Substitutions in a nanobody against a helix-turn-helix protein

The nanobody covered a patch of its target where helical surface met an adjoining loop, with charged and polar side chains lying among small nonpolar ones. The target was a helix-turn-helix domain-containing protein from Hyphomicrobiales. Every structure and effect described here was computed, and none was measured.

Target sequence: MPAKRELTMRQIRQMLRLARDGVSAREIGRTLGVARSTIQDNLKRASTAGLAWPLAGDLTDAVLEQRLFAHAGVRRLPPAS

Starting nanobody: QVQLQESGGGLVQAGGSLRLSCAASGSTSGINVMGWYRQAPGKQRELVAHSNTRGIPDYADSVKGRFTISRDNAKNTVYLQMNSLKPEDTAVYYCNAWVLDDRGTGINYWGQGTQVTVSS

Predicted complex (target, then binder):
Amino acid sequence: MPAKRELTMRQIRQMLRLARDGVSAREIGRTLGVARSTIQDNLKRASTAGLAWPLAGDLTDAVLEQRLFAHAGVRRLPPAS
Amino acid sequence: QVQLQESGGGLVQAGGSLRLSCAASGSTSGINVMGWYRQAPGKQRELVAHSNTRGIPDYADSVKGRFTISRDNAKNTVYLQMNSLKPEDTAVYYCNAWVLDDRGTGINYWGQGTQVTVSS
Repeated sequence: MPAKRELTMRQIRQMLRLARDGVSAREIGRTLGVARSTIQDNLKRASTAGLAWPLAGDLTDAVLEQRLFAHAGVRRLPPAS
Repeated sequence: QVQLQESGGGLVQAGGSLRLSCAASGSTSGINVMGWYRQAPGKQRELVAHSNTRGIPDYADSVKGRFTISRDNAKNTVYLQMNSLKPEDTAVYYCNAWVLDDRGTGINYWGQGTQVTVSS
């Protein structure tokens, strides 16, 4: 099963800030209403994408989503031949 | 197992400048954020500045325009250039490194602190 996005981009930003502030994945999960494992998975995804708090001020939700999830649900078009 | 080595603190007159350095050693491959906190007597430790691996900084409002954080990822070193120092900047300054392991667990590491004293 490809990775599913379970958090909104607002929640992703909040997760990154809270994690940087030392809040545990368990407590972040309670705050956002999701399982600890969901928080841990998304923190790892963000790290793999080179994202950590603080984020660039011009990083839009669309760009953030693309960086986190674009390759999870996107197939490359076949080459023209 | 990250070790942080701070340097550059000291006594300076108001309006002066200091540059703090902090080098990380040990298991440094997971360091995502490095930065500086400070604690004055009777106050809580507060963020001064931190920077992610892409060099994007965040500053406390009280230091914006006066302090500049920079980071050399190849040396795992963070610097804090402190200009236009004020007596209220007097504090113990702590280097911090935030590490995210491969299971998504975040860990903060701290230096021993370096005293900065700004005389009027």

Numbering ran sequentially along each chain, without an antibody numbering scheme. All substitutions were in the nanobody, and each variant was compared with its parent, the best design up to that point.

Variant 1. N52L/P57L changed CDR2, where N52 hydrogen-bonded to the backbone of target A52 and P54, and P57 grazed target P54. There was reason to expect much weaker binding, and the starting design remained the parent. No reliable pose emerged. Leucine's side chain cannot form hydrogen bonds, a plausible cause, although replacing the proline may also have mattered.

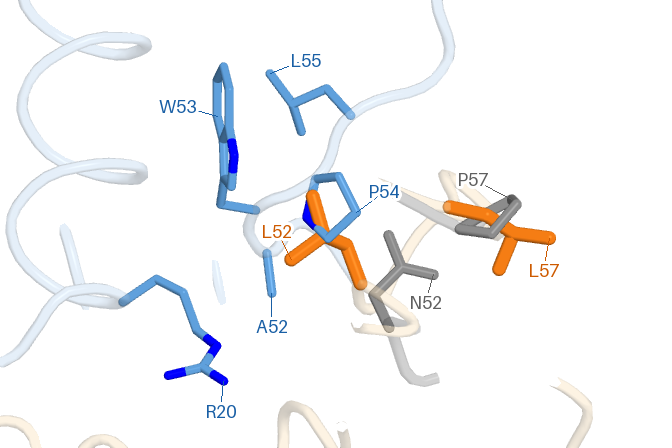
N52L/P57L near target A52, W53 and P54, with old side chains in gray, new ones in orange and target residues in blue. These views use one predicted model apiece and draw its polar contacts as dashes; only those that persist from model to model count as bonds in the text.

Variant 2. P57T/D102S replaced the same proline and a CDR3 aspartate that brushed target K44. Predicted binding was far stronger, and this variant became the parent. Both new residues stayed as peripheral as the old ones, but binder N32 gained a hydrogen bond to target S47. The loops may have settled more favorably, though the contacts did not explain so large a gain or show which substitution produced it.

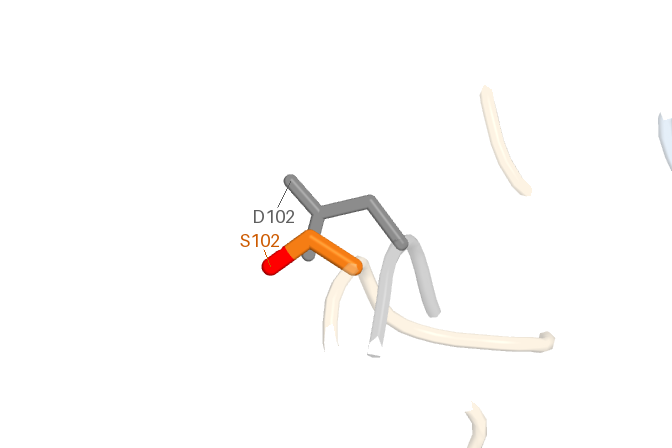
D102S, with no target residue near enough to be drawn.

Variant 3. L100F/G104S altered CDR3, where L100 rested against target L43 and K44, and G104 skimmed target Q40, L43 and K44. The variant was predicted to be much the weaker binder and was dropped. Its placement was uncertain. An aromatic ring may have fitted poorly against the helix, or the loop may have needed glycine's freedom to bend.

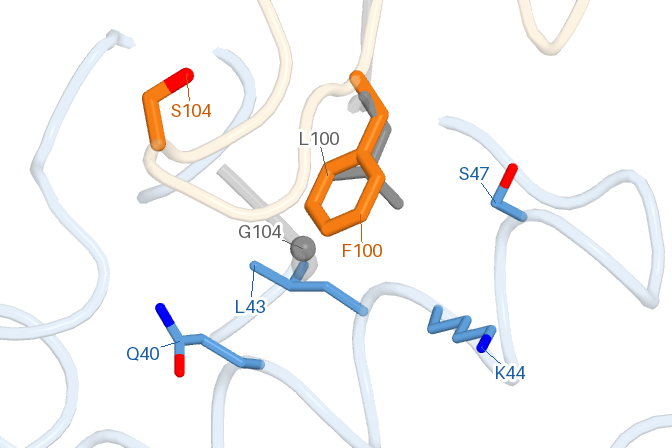
L100F/G104S beside target Q40, L43, K44 and S47.

Variant 4. S102N/G104R replaced CDR3 residues that made only glancing contact around target K44. In the modelled complex, it bound far less favorably than the parent. N102 had no steady contact, while R104 lay against target Q40 and K44 and formed a salt bridge with target D41. An exposed salt bridge often yields little, and this one may not have repaid the loss of glycine or the change at 102.

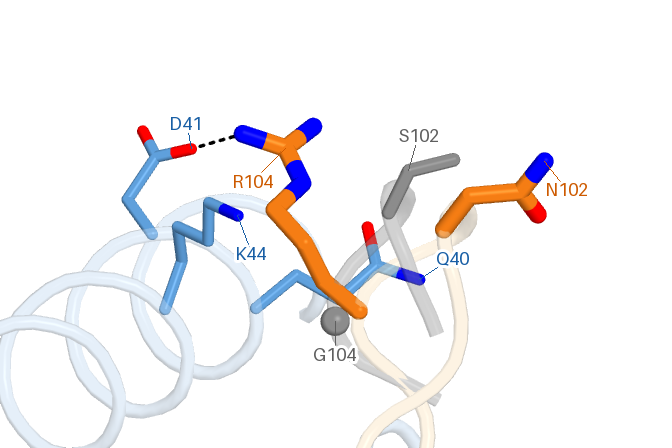
S102N/G104R with target Q40, D41 and K44.

Variant 5. V33G/S102I removed a CDR1 side chain that pressed against target R20 and enlarged the serine near target K44. The pair brought a steep decline in predicted binding. G33 lost steady contact, I102 only brushed the target, and the pose shifted. Binder D58 gained a salt bridge to target R20, but binder H50 lost its hydrogen bond to that arginine and its contact with target P54. Valine may have helped seat the arginine, although its removal was not tested alone.

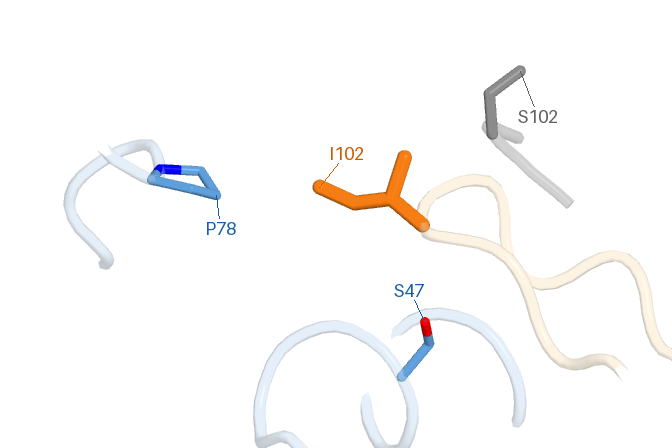
S102I near target S47 and P78.

Variant 6. D58N/G104L neutralized a CDR2 aspartate lying against target P54 and added bulk at the glycine beside the target helix. Much weaker binding was expected, and the parent was kept. The model found no dependable pose. Leucine may have restricted the CDR3 turn, or the lost negative charge may have mattered near a patch containing arginine and lysine.

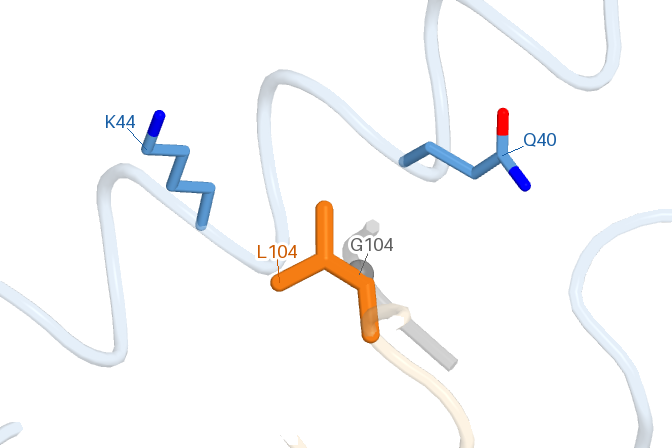
G104L next to target Q40 and K44.

Variant 7. T53I/G104D changed a CDR2 threonine that grazed target G50, along with the same CDR3 glycine. Computed binding fell far below the parent's. In a shifted pose, I53 sat against target G50 and D104 hydrogen-bonded to the backbone of target A25, away from the glycine's former neighbors. Binder R54 lost its hydrogen bond to the target G50 backbone. The new contacts seemed to reflect a displaced CDR3 more than a closer fit.

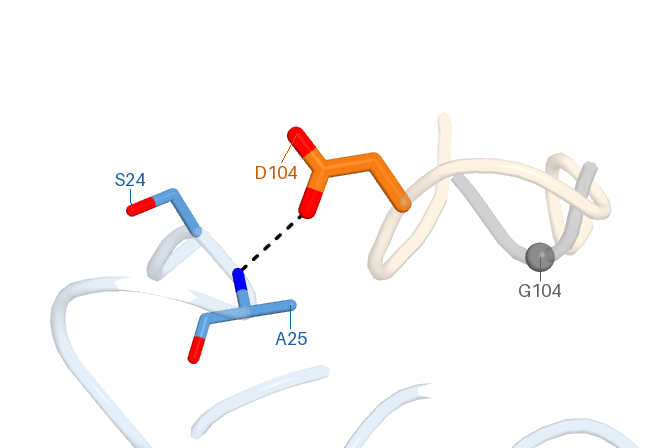
G104D beside target S24 and A25.

Variant 8. W98D/G104N paired another glycine replacement with a change to CDR3 W98, which covered target A19 and R20 and hydrogen-bonded to the A19 backbone. This was predicted to be a much weaker binder, and no convincing pose was found. Aspartate could in principle pair with arginine, but it lacks tryptophan's broad face and hydrogen-bond donor. That loss probably contributed, though it could not be separated from G104N.

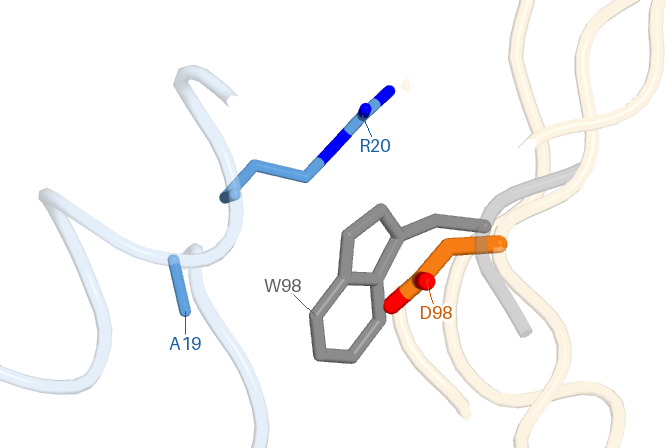
W98D with target A19 and R20.

Variant 9. S102D/N108D restored the original aspartate near target K44 and put another in place of CDR3 N108, which hydrogen-bonded to target R20. In simulation, the variant bound much less favorably and had no trustworthy pose. Reversing D102S may have undone part of the earlier gain, and a charge at 108 may have been costly to shield from water. Placing acids near basic residues was evidently not enough.

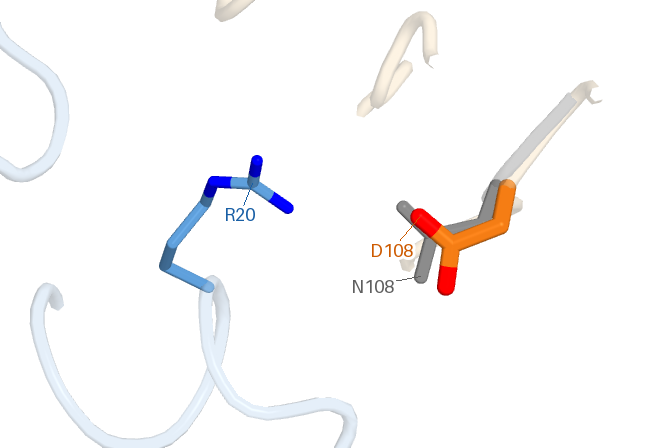
N108D near target R20.

Variant 10. V33I/R54K made conservative changes. V33 contacted target R20, while CDR2 R54 hydrogen-bonded to the backbone of target A49 and G50 and lay close to the like-charged target R67. The result was a large drop in predicted binding. The pose moved, leaving I33 against target G50 and K54 just reaching target T48. Binder H50 lost target R20, and binder N52 lost its bond to the target A52 backbone. With V33G, this suggested a narrow size tolerance at 33, though neither change was isolated.

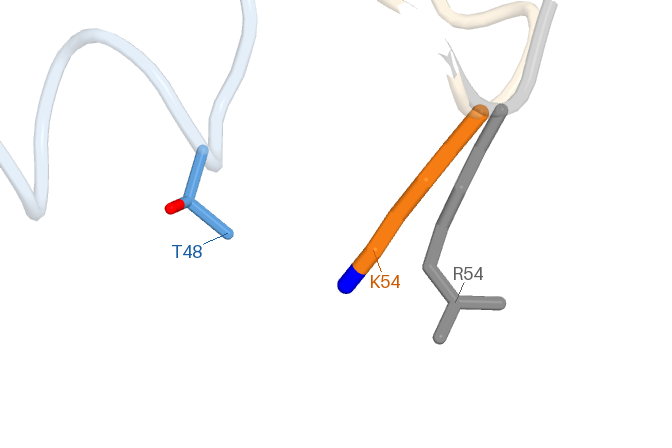
R54K near target T48.

Variant 11. N96D/N108S replaced CDR3 asparagines that each hydrogen-bonded to target R20. There were grounds to expect far weaker binding, and the pose could not be assigned with confidence. Serine may have been too short to reach the arginine, and once again an added acid brought no evident benefit. The site may have depended more on the geometry of neutral amides than on opposite charge.

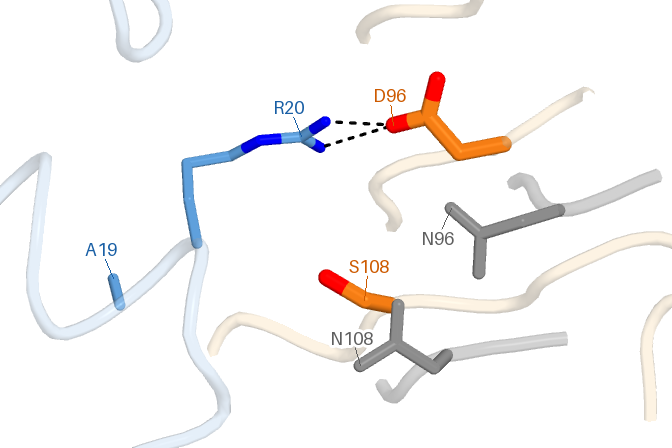
N96D/N108S around target A19 and R20.

Variant 12. R54N/L100R removed the CDR2 arginine near target G50 and R67, and put an arginine in place of the leucine against target L43 and K44. Modelled binding was much weaker than the parent's, with no reliable placement. R100 would have brought positive charge to a partly nonpolar patch beside a lysine, a likely penalty. The effect of R54N itself remained unknown.

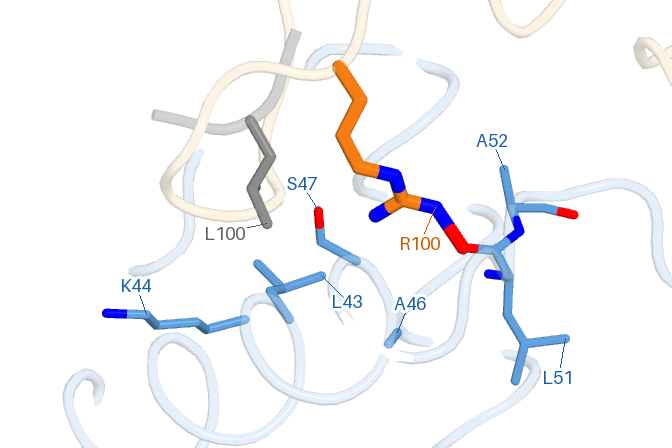
L100R among target L43, K44, A46, S47 and L51.

Variant 13. R54Q/I56S changed that CDR2 arginine and the nearby isoleucine, which lay along target P54, L55 and A56. This variant was predicted to be the stronger binder and became the parent, carrying P57T/D102S with it. Q54 made no steady contact, while S56 touched target A56 and hydrogen-bonded to its backbone. In CDR3, L100 moved from target L43 to A46, and the backbones of L100 and D101 bonded to target S47. Binder N32 gave up its bond to target S47, and binder W98 its bond to target A19. Relief of repulsion from target R67, the new serine bond, or both may have helped.

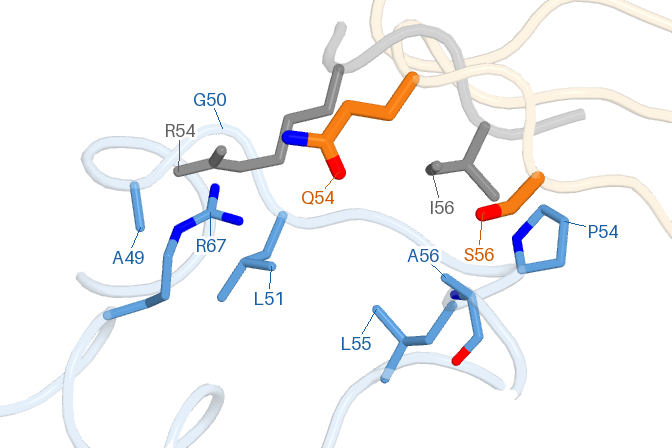
R54Q/I56S with target G50, P54, L55, A56 and R67.

Variant 14. N96S/L100M shortened the asparagine bonded to target R20 and replaced the leucine now resting on target A46 and S47. In the computed complex, it bound far less favorably than the new parent, and its pose was uncertain. Serine may have lacked the reach of the amide, while flexible methionine may have filled the leucine's place less snugly.

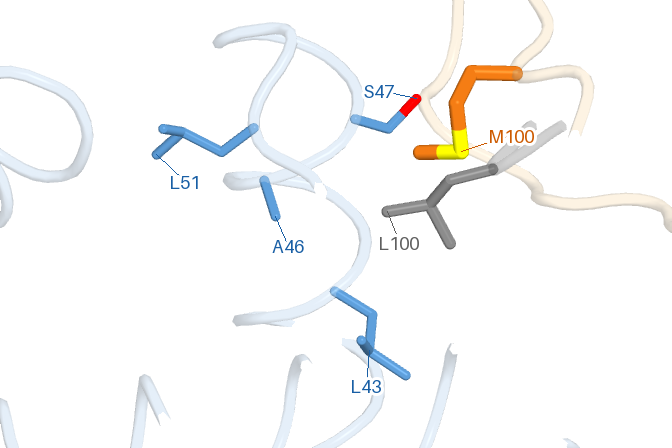
L100M beside target L43, A46, S47 and L51.

Variant 15. S56N/N108R enlarged the serine bonded to the target A56 backbone and replaced N108, which by then only grazed target R20. The substitutions produced a sharp decline in predicted binding and no dependable pose. R108 could have repelled the target arginine, and N56 may not have reproduced serine's short hydrogen-bonding reach.

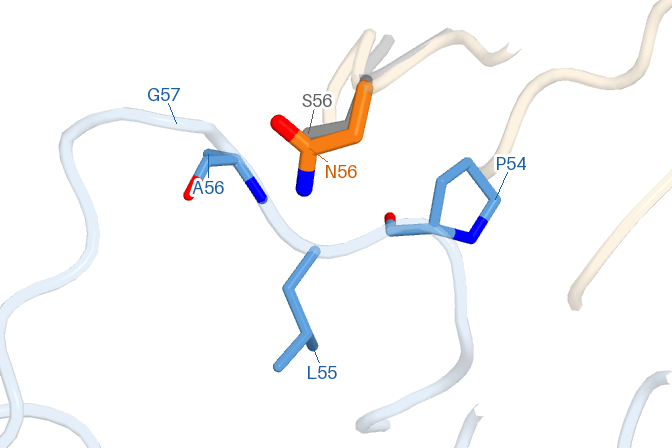
S56N near target P54, L55, A56 and G57.

Variant 16. L100T/S102H changed the leucine against target A46 and S47 and the serine that skimmed target K44 and S47. Binding was expected to be much weaker, and the model did not settle on a pose. Threonine offers less nonpolar surface than leucine, and histidine may have crowded the loop. Together with the phenylalanine, arginine and methionine variants, this hinted that leucine's particular shape mattered.

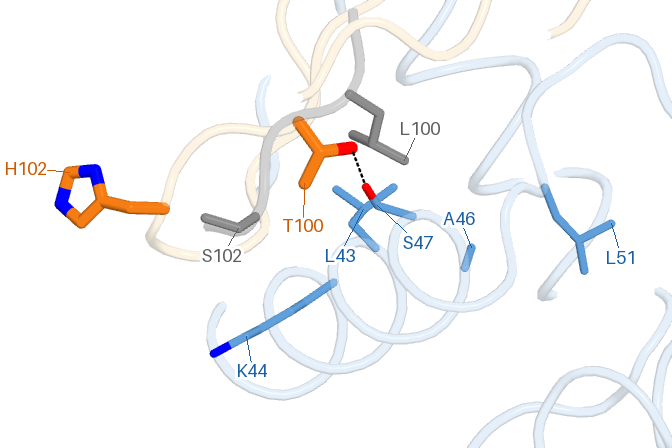
L100T/S102H with target L43, K44, A46 and S47.

Variant 17. S102N/G104S replaced small CDR3 residues lightly touching the target helix around K44. Predicted binding was far weaker than the parent's. N102 settled against target K44, but S104 had no steady contact and the pose shifted. Binder L100 returned from target A46 to L43, and the backbone bonds from binder L100 and D101 to target S47 disappeared. These modest changes probably reshaped the loop at the expense of its better contacts.

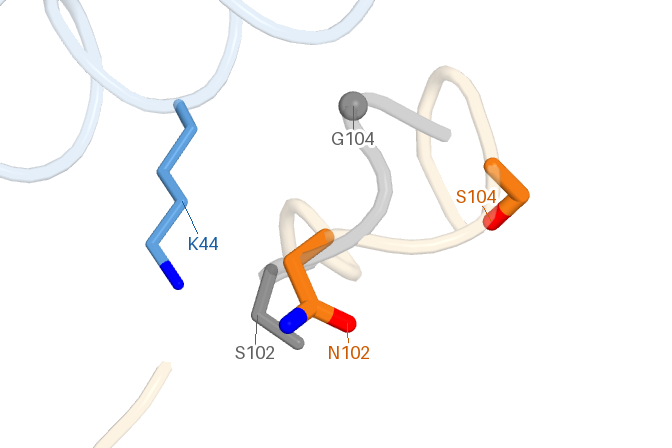
S102N/G104S near target K44.

The best design overall was variant 13, with R54Q/I56S/P57T/D102S relative to the start. It had a confidently modelled interface and was predicted to bind far more strongly than the starting nanobody.

Final nanobody: QVQLQESGGGLVQAGGSLRLSCAASGSTSGINVMGWYRQAPGKQRELVAHSNTQGSTDYADSVKGRFTISRDNAKNTVYLQMNSLKPEDTAVYYCNAWVLDSRGTGINYWGQGTQVTVSS

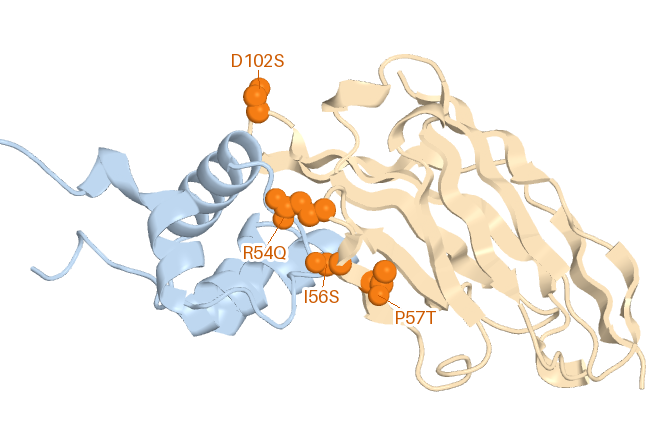
The final complex, with the target in pale blue, the nanobody in pale orange and side chains that differ from the start as orange spheres.

The predictions favored a binder that surrounded target R20, with nonpolar support from V33 and W98 and hydrogen bonds from H50, N96 and framework Y37. Along the target loop, they favored small polar side chains able to bond to the backbone: N52 for target A52 and P54, and S56 for target A56, with binder H50 and D58 resting against target P54. At the helix, they favored leucine at 100 against target A46 and S47, with the CDR3 backbone bonded to S47. Neutral Q54, T57, small S102 and G104 completed the preferred set despite little direct contact.

The predictions disfavored variants that replaced G104 or L100, resized V33, enlarged S102, or put charged residues at 96, 98 or 108 near target R20. Because substitutions always came in pairs, each of these preferences remained an inference. Overall, the models favored preserving the fit around the arginine and the shape of CDR3 over adding bulk or salt bridges.